# Mutating an antibody Fv against dihydroorotate dehydrogenase

Target, dihydroorotate dehydrogenase from Alphaproteobacteria: MQGVCLIYTCWPNADTAGQAAARVVEEGLCACANILPGMTSVYRWQGEIETGQECVALFKTSIAGAPALRERLLALHPHDEPAILALPVDASASSASFLDWVVAHSAGS

Starting Fv, numbered sequentially along each chain: VH: EVQLQQSGAELVKPGASVKLSCTASGFTSTSPFIHWVKQRPEQGLEWIGRINTKKGDTRYDPKFQGKATITADTSSNSAYLQVSSLTSEDTAVYYCARVVRPNHPWDYWGQGTSVTVSS VL: DIQMTQTTSSLSASLGDRVTISCRASQDVYSNVNWYQQKPDGTVKLLIYYTDNLQSGVPSRFSGSGSGTDYSLTISNLEQEDVATYFCQQKHEGRYTFGGGTKLEIK

Co-folded model of the target and the binder:
């Protein structure tokens, strides 16, 4: 049984995230993406806490297709080492018809 | 403090090769990549390629495929650029650069290494 | 392959002036344009990242703007220390390209 994962990513702005999302959906690497503008990142730099304004994009894809999606997102991303994190989806706790839809519209379907 | 220290100036003959070094010191950056850039006299900047210093994989601009070779030594925190079959067009200043700060492009550059190819 | 064009290769201005340096991409680069300053001694520093974000430690008289294919760097209240060459940069498909540079001099 093919599973679904949610790919959590951070982008410098919504335009960059939107361009990447449009391309990977068009290329069939994921079923859909959600663009969440207005994210504040918090991190430590040289002993101090810094903040930055960023954008989150969430990609819904099959576990089988996730490696290809990751490589494509790495190529599209403006950062050298972007945040790209795969979160497996609990099938028993999720909407079954939605999971089927994601698998049908992802790589490895 | 974070620094990128590059090797000293080189005077070399056509047809030879040169190997330049870039040594990172200070605190750990968020990116394992070291980038190399070429600047001919009175001209712009050209990206040569980069190496992931932890994994060793490289990527090159097509113009430099077969001309440049980028390597790294993780034990010394250094990256190297070798330029082969030198001609007068290789006379340039060569920079290394990297991302140190999260969510930034190349925020640290080495001081540059001048290479002069003279017959 | 994306080309970055800075049509003005050199520019002369007076202290206190406002100057604008332009950069045009051969296709949409989605605001992923960075600006670097190269001082006469060869030192290179990041000024502006991702179109309009000011790098820490850079004076507020520097600003960036643009979208699509057209981007610019503006220096207000020009100072002697601003004598430098300015380069735009973009990343696309894992590769980087730079504009040809604009050399700024004080007259």
């Amino acid at each position: 049984m093919q599973g679904v994962c949610l790919i959590y990513t951070c982008w410098p702005n919504a335009d960059t995230a939107g361009q990447a999302a449009a391309r990977v959906v068009e290329e069939g690497l994921c079923a859909c993406a959600n663009i969440l503008p207005g994210m504040t990142s918090v991190y430590r730099w040289q002993g101090e806490i810094e903040t930055g304004q960023e954008c989150v994009a969430l990609f819904k894809t099959s576990i089988a297709g996730a490696p290809a999606l990751r490589e494509r997102l790495l190529a599209l991303h403006p950062h050298d080492e972007p945040a790209i994190l795969a979160l497996p989806v609990d099938a028993s706790a999720s909407s079954a018809s939605f999971l089927d839809w994601v698998v049908a519209h992802s790589a490895g379907s | 403090e974070v620094q990128l220290q590059q090797s000293g100036a080189e005077l070399v003959k056509p047809g030879a090769s040169v190997k330049l070094s870039c040594t990172a010191s200070g605190f750990t950056s968020t990116s394992p990549f070291i980038h190399w850039v070429k600047q001919r006299p009175e001209q712009g900047l050209e990206w040569i390629g980069r190496i992931n210093t932890k994994k060793g994989d490289t990527r090159y601009d097509p113009k430099f495929q077969g001309k440049a070779t980028i390597t790294a030594d993780t034990s010394s925190n250094s990256a190297y650029l070798q330029v082969s079959s030198l001609t007068s067009e290789d006379t340039a200043v060569y920079y290394c650069a990297r991302v140190v700060r999260p969510n930034h492009p190349w925020d640290y550059w080495g001081q540059g290494t001048s290479v002069t190819v003279s017959s | 392959d994306i080309q970055m064009t800075q049509t003005t290769s050199s520019l002369s201005a007076s202290l206190g002036d406002r100057v604008t340096i332009s950069c045009r991409a051969s296709q949409d680069v989605y605001s992923n344009v960075n600006w670097y300053q190269q001082k006469p001694d060869g030192t290179v520093k990041l000024l502006i990242y991702y179109t309009d974000n000011l790098q820490s430690g850079v004076p507020s008289r520097f600003s960036g703007s643009g979208s699509g294919t057209d981007y610019s760097l503006t220096i207000s209240n020009l100072e002697q220390e601003d004598v430098a060459t300015y380069f735009c940069q973009q990343k696309h498909e894992g590769r980087y390209t730079f504009g040809g540079g604009t050399k700024l001099e004080i007259k």

All structures and binding changes described here were computed predictions, not experimental observations.

## Step 1: Light-chain Y50N and Y96N

With light-chain Y50N and Y96N, the Fv was expected to be a weaker binder than the starting design, which remained the incumbent. Tyr50 in CDR-L2 had packed against target Pro12, Pro78 and His79 and hydrogen-bonded to His79, while Tyr96 in CDR-L3 had hydrogen-bonded to Asp80. Asparagine offers less reach and surface, but the mutant could not be placed reliably, so its contacts were unknown.

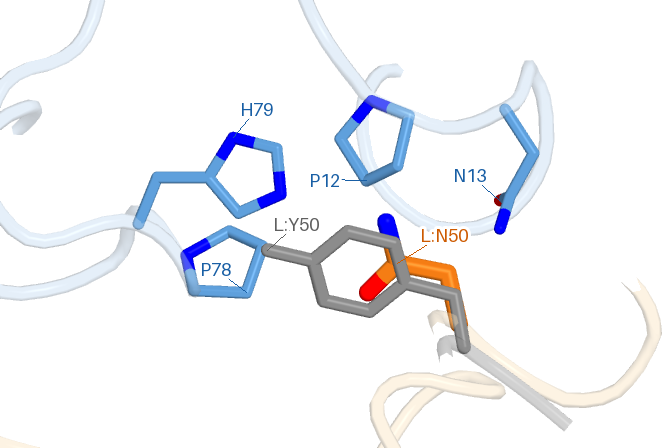
Light-chain Y50N near Pro12, Asn13, Pro78 and His79, with the old side chain gray, the new one orange and target residues blue. Each close-up shows one of several predicted models, with close polar atoms joined by dashes; a bond that most other predictions lack is treated as absent in the text.

## Step 2: Heavy-chain P32F and light-chain Y30R

Heavy-chain P32F with light-chain Y30R was also expected to give a weaker binder. Pro32 in CDR-H1 had rested against target Glu81. Tyr30 in CDR-L1 had lain against Gln19 and made a backbone hydrogen bond with Thr16. The mutant's binding geometry was too uncertain to explain the loss.

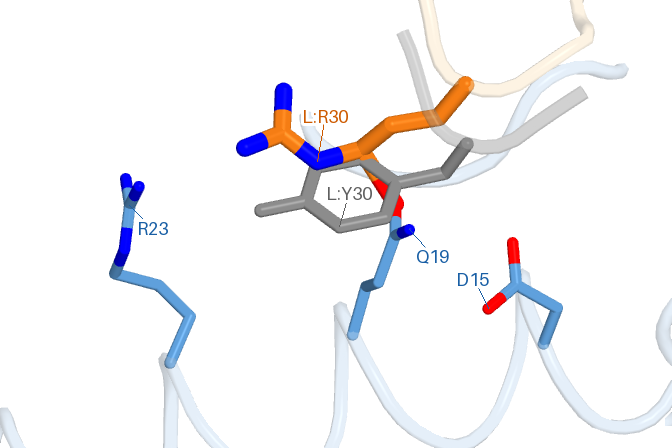
Light-chain Y30R near target Asp15, Gln19 and Arg23.

## Step 3: Heavy-chain P102A

Heavy-chain P102A left predicted binding about the same and was not kept. In CDR-H3, alanine lost proline's packing against target Tyr43 and Trp45. Light-chain Tyr30 and Asn32 also lost contacts with target Thr16, although Tyr30 gained a hydrogen bond to Arg23. The proline's packing appeared dispensable.

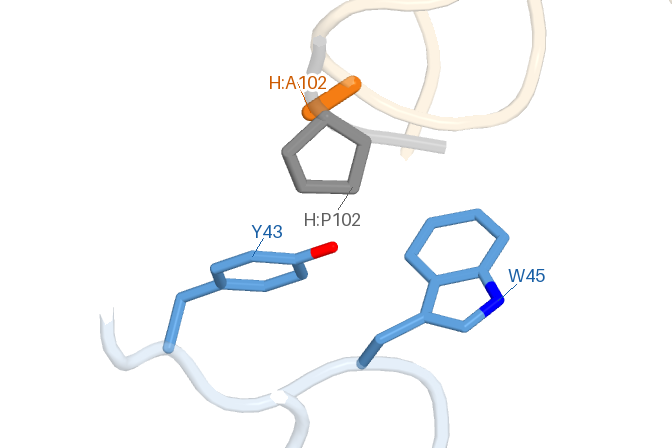
Heavy-chain P102A near target Tyr43 and Trp45.

## Step 4: Heavy-chain N103K

Heavy-chain N103K was expected to make a stronger binder and became the incumbent. Asn103 in CDR-H3 had hydrogen-bonded to Glu54, on a target strand, and packed against it and His79. Lysine kept the packing, extended it to Tyr43 and formed a salt bridge with Glu54. Its length and positive charge probably suited this acidic site. Elsewhere, heavy-chain Ser31 gained a hydrogen bond to target Asp80, while the light chain lost contacts with Thr16.

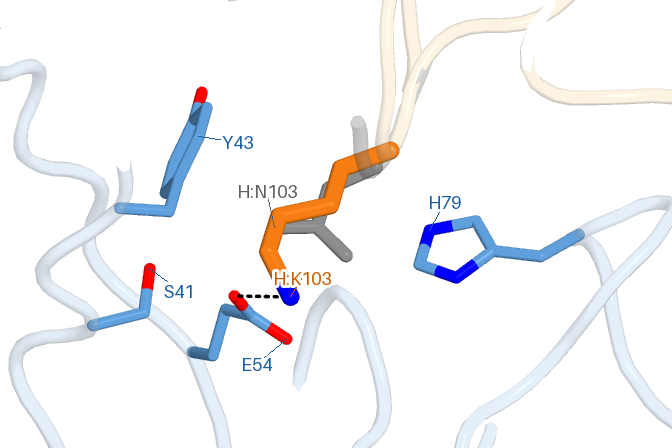
Heavy-chain N103K near target Ser41, Tyr43, Glu54 and His79.

## Step 5: Heavy-chain F27I and F33I

No clear change in binding was expected from heavy-chain F27I and F33I, so the incumbent stood. Both lay in CDR-H1, where neither residue at position 27 held a lasting target contact. Ile33 still packed against target Asp80 but lost Glu81, and neighbouring Ser31 lost its hydrogen bond to Asp80. Neither aromatic ring seemed essential.

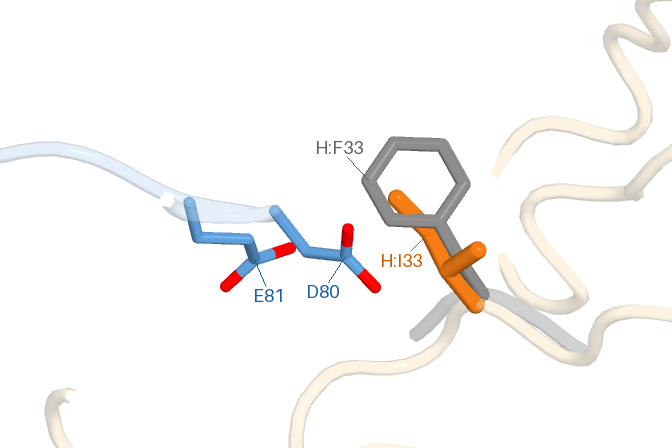
Heavy-chain F33I near target Asp80 and Glu81.

## Step 6: Light-chain Y30F

The light-chain Y30F mutant was expected to bind about as well as the incumbent and was not adopted. Phenylalanine lay against Asp15 and Gln19 on a target helix, just as tyrosine had, suggesting that the hydroxyl added little.

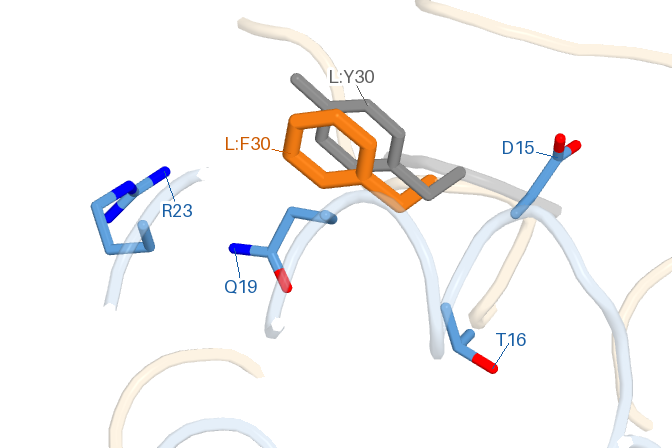
Light-chain Y30F near target Asp15, Thr16, Gln19 and Arg23.

## Step 7: Light-chain Y30S

A weaker binder was expected from light-chain Y30S. Serine still reached target Gln19 but not Asp15, and light-chain Lys91 lost a hydrogen bond to the backbone of target Pro78. Together with step 6, this implied that the ring's broad surface mattered more than a hydroxyl.

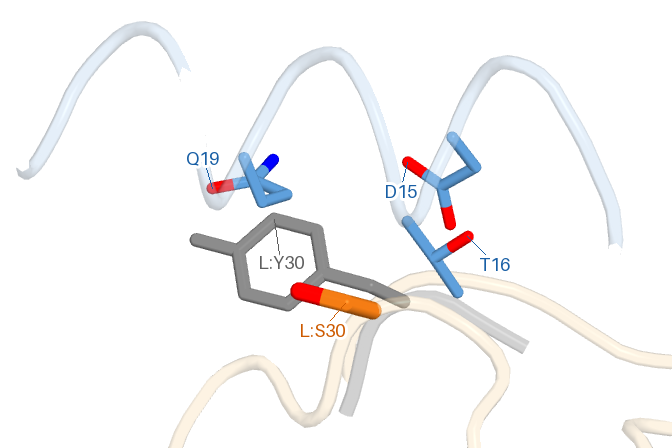
Light-chain Y30S near target Asp15, Thr16 and Gln19.

## Step 8: Heavy-chain V99D and light-chain E93T

Combining heavy-chain V99D and light-chain E93T was expected to make a much weaker binder. Val99 in CDR-H3 had grazed target Asp80, while Glu93 in CDR-L3 had formed salt bridges with Arg23 and Arg72. No dependable complex emerged for the mutant. Placing one carboxylate near another and removing a partner for two arginines were both plausible causes.

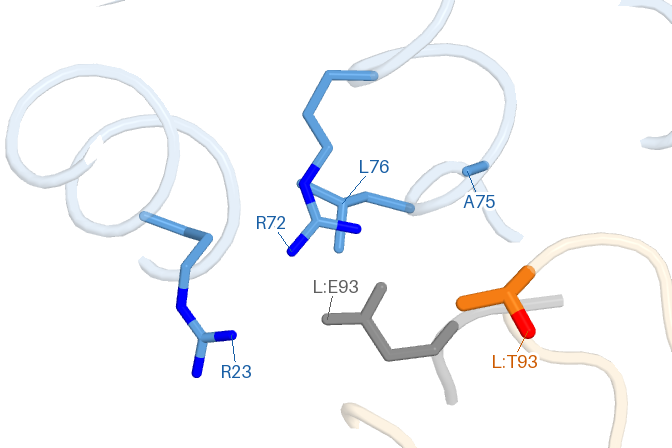
Light-chain E93T near target Arg23, Arg72, Ala75 and Leu76.

## Step 9: Light-chain H92D and G94E

The Fv carrying light-chain H92D and G94E was expected to be a stronger binder and replaced the incumbent. In CDR-L3, His92 had only brushed target Gln19 and Arg23, whereas Asp92 formed a salt bridge with Arg23. Glu94 packed against Ala75 in place of glycine's backbone hydrogen bond, and Glu93 gained packing with Leu76.

Added negative charge near the target's arginines may have outweighed the contacts lost between heavy-chain His35 and target Asp80, and between light-chain Lys91 and target Pro78. Neither mutation was tested alone.

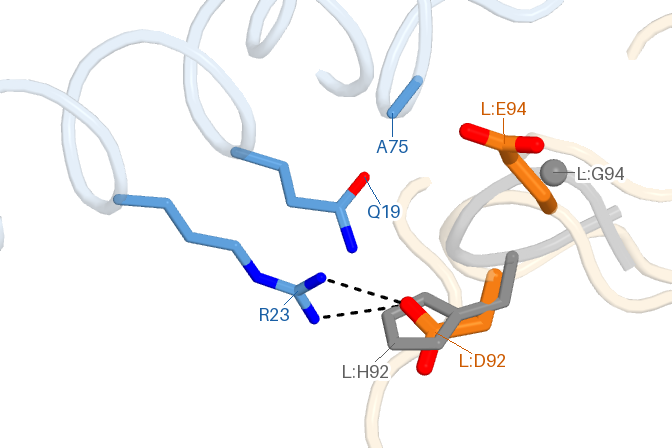
Light-chain H92D and G94E near target Gln19, Arg23 and Ala75.

## Step 10: Heavy-chain K103P

Heavy-chain K103P was expected to yield a far weaker binder. Proline lost the salt bridge to target Glu54 and made only marginal contact with Tyr43 and His79. Neighbouring Pro102 lost its packing with Tyr43, among other shifts. The result supported a need for reach and charge here, although proline may also have distorted the loop.

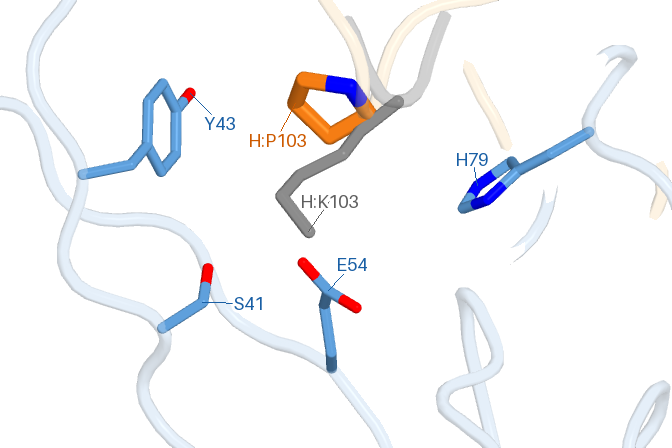
Heavy-chain K103P near target Ser41, Tyr43, Glu54 and His79.

## Step 11: Heavy-chain V100L and light-chain Y30M

With heavy-chain V100L and light-chain Y30M, a weaker binder was expected. Leu100 in CDR-H3 packed against target Trp45 as valine had. Met30 kept Gln19, exchanged Asp15 for Arg23 and added a backbone hydrogen bond with Thr16. Surrounding contacts were both gained and lost. Removing the ring at position 30 may have hurt, but the contacts gave no clear explanation.

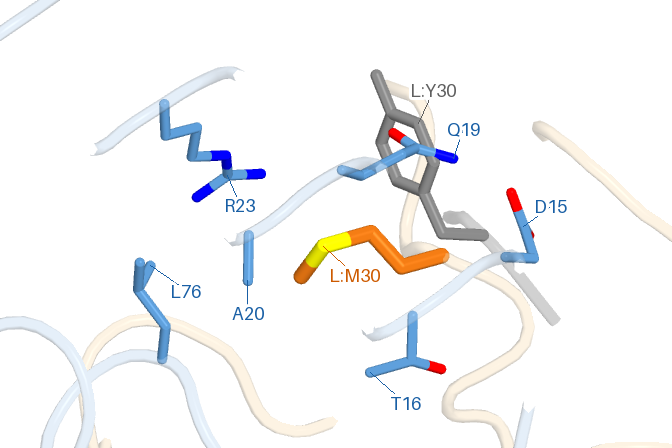
Light-chain Y30M near target Asp15, Thr16, Gln19, Ala20, Arg23 and Leu76.

## Step 12: Heavy-chain H35K

Heavy-chain H35K produced a new incumbent, expected to be a stronger binder. His35 in CDR-H1 had by then been scarcely in contact with Asp80, in a target loop. Lysine, longer and more reliably charged, formed a salt bridge with it, which probably explained the gain. Heavy-chain Val99 also packed against Asp80, and light-chain Lys91 gained a hydrogen bond to the backbone of target Ala75.

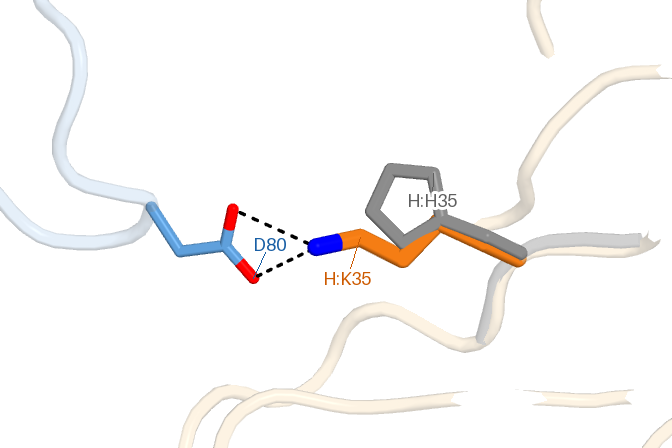
Heavy-chain H35K near target Asp80.

## Step 13: Heavy-chain P32R and H104R

Heavy-chain P32R and H104R together were expected to give a stronger binder, and both were carried forward. Arg32 only skimmed target Glu81, against which proline had packed. Arg104 in CDR-H3 came just within reach of Tyr43 and Glu50, where histidine had made no lasting contact. These faint contacts did not explain the gain, though longer-range attraction to the acidic surface might have contributed.

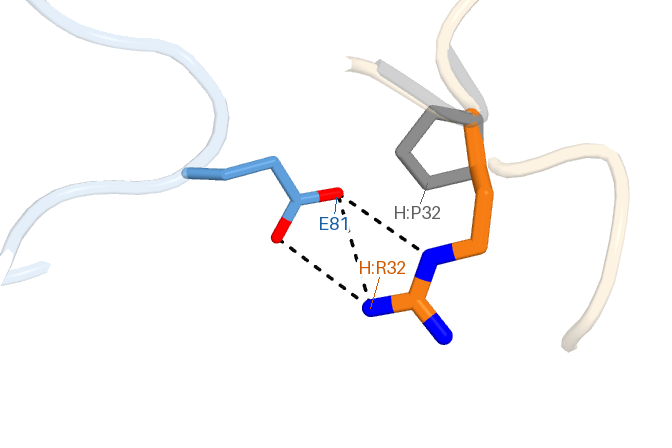
Heavy-chain P32R near target Glu81.

## Step 14: Light-chain D92E and E93Y

The mutant with light-chain D92E and E93Y was expected to be a weaker binder than the incumbent. Glu92 lost aspartate's hydrogen bond to target Gln19 and salt bridge with Arg23, despite having the same charge. Tyr93 hydrogen-bonded to Arg23 and Arg72 and packed against Arg72 and Leu76, but could not retain glutamate's salt bridges. Well-placed charges seemed preferable to neutral contacts here.

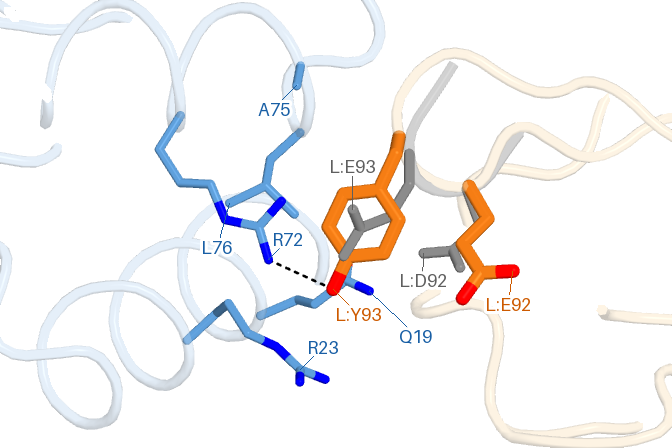
Light-chain E93Y and D92E near target Gln19, Arg23, Arg72, Ala75 and Leu76.

## Step 15: Heavy-chain R32P and F33I

Predicted binding was essentially unchanged by heavy-chain R32P and F33I, and the incumbent stayed. Pro32 regained its packing against target Glu81, and Ile33 met Asp80 as phenylalanine had. Since F33I had also been tolerated in step 5, this hinted that Arg104 mattered more than Arg32 in step 13, without isolating it.

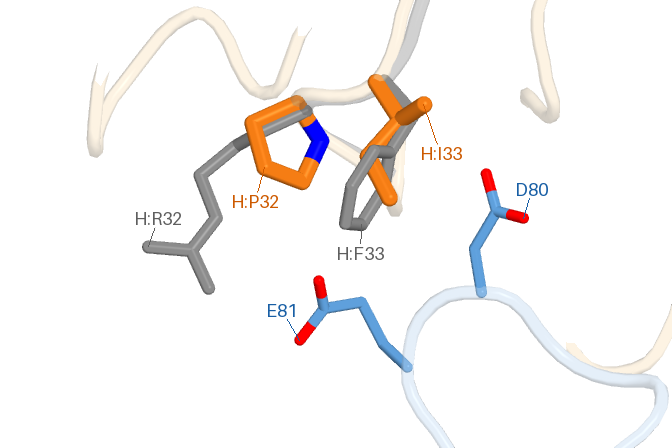
Heavy-chain F33I and R32P near target Asp80 and Glu81.

## Step 16: Heavy-chain R101L and light-chain Y30W

Heavy-chain R101L with light-chain Y30W was expected to result in a weaker binder. In CDR-H3, Leu101 lost arginine's salt bridge with target Glu50 and most of its contact with Trp45. Heavy-chain Val99 and Val100 lost packing too, although Thr28 and Phe33 gained some. Trp30 kept target Asp15 and Gln19 and added Arg23, so the missing arginine was the likelier, though unproven, cause.

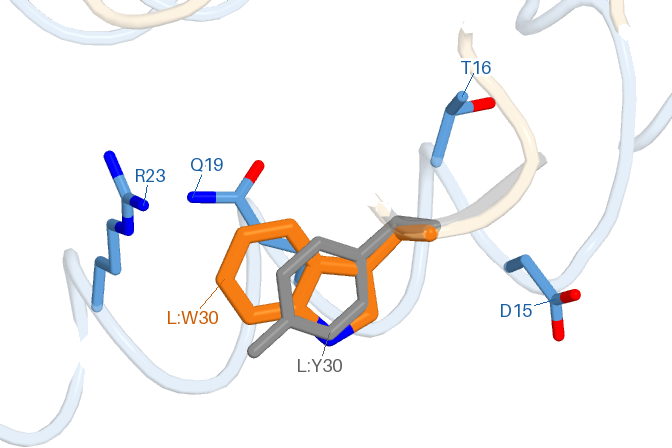
Light-chain Y30W near target Asp15, Thr16, Gln19 and Arg23.

## Step 17: Light-chain S31G and Y50K

A much weaker binder was expected from light-chain S31G and Y50K. Ser31 in CDR-L1 had hydrogen-bonded to target Asp15 and, through the backbone, to Asn13, and glycine kept neither contact. Lys50 retained Pro12 but lost tyrosine's packing against Pro78 and His79. New hydrogen bonds from light-chain Tyr30 and Asn32 apparently did not compensate, and either mutation could have driven the loss.

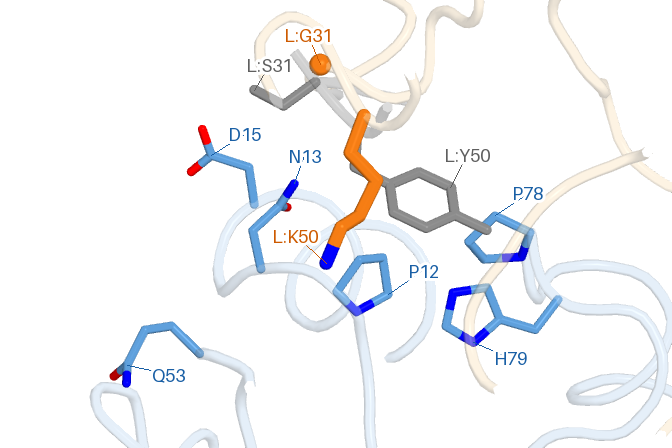
Light-chain Y50K and S31G near target Pro12, Asn13, Asp15, Gln53, Pro78 and His79.

## The resulting design

The best design was the incumbent from step 13, carrying heavy-chain P32R, H35K, N103K and H104R with light-chain H92D and G94E. It was expected to be a far stronger binder than the starting Fv, and its interface was modelled with confidence.

Final sequence: VH: EVQLQQSGAELVKPGASVKLSCTASGFTSTSRFIKWVKQRPEQGLEWIGRINTKKGDTRYDPKFQGKATITADTSSNSAYLQVSSLTSEDTAVYYCARVVRPKRPWDYWGQGTSVTVSS VL: DIQMTQTTSSLSASLGDRVTISCRASQDVYSNVNWYQQKPDGTVKLLIYYTDNLQSGVPSRFSGSGSGTDYSLTISNLEQEDVATYFCQQKDEERYTFGGGTKLEIK

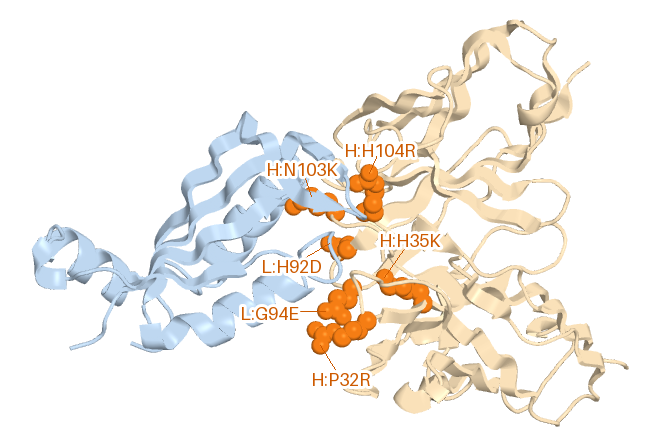
The final complex, with the target pale blue, the binder pale orange and side chains that differ from the start as orange spheres.

## What this target wants from a binder

The predictions favored a positively charged heavy-chain surface facing the target's acidic residues. The clearest evidence was for Lys103 against Glu54 and Lys35 against Asp80, each introduced alone. Paired mutations also supported Arg101 against Glu50 and Trp45 and, more tentatively, Arg104. On the light chain, the preference was for acidic side chains, with Asp92 facing target Arg23 and Glu93 bridging Arg23 and Arg72.

Around these charges, the predictions favored tyrosine or phenylalanine at light-chain position 30, against the target helix bearing Asp15 and Gln19. Less directly, they supported light-chain Ser31 for hydrogen bonding to Asp15 and Tyr50 for covering Pro12, Pro78 and His79. Heavy-chain positions 27, 33 and 102 tolerated smaller nonpolar residues.

The clearest mutations to avoid were proline at heavy-chain 103 and serine at light-chain 30. Mutated pairs further argued against removing salt bridges, lengthening light-chain Asp92, replacing light-chain Tyr50 with a nonaromatic residue or placing an acid beside target Asp80.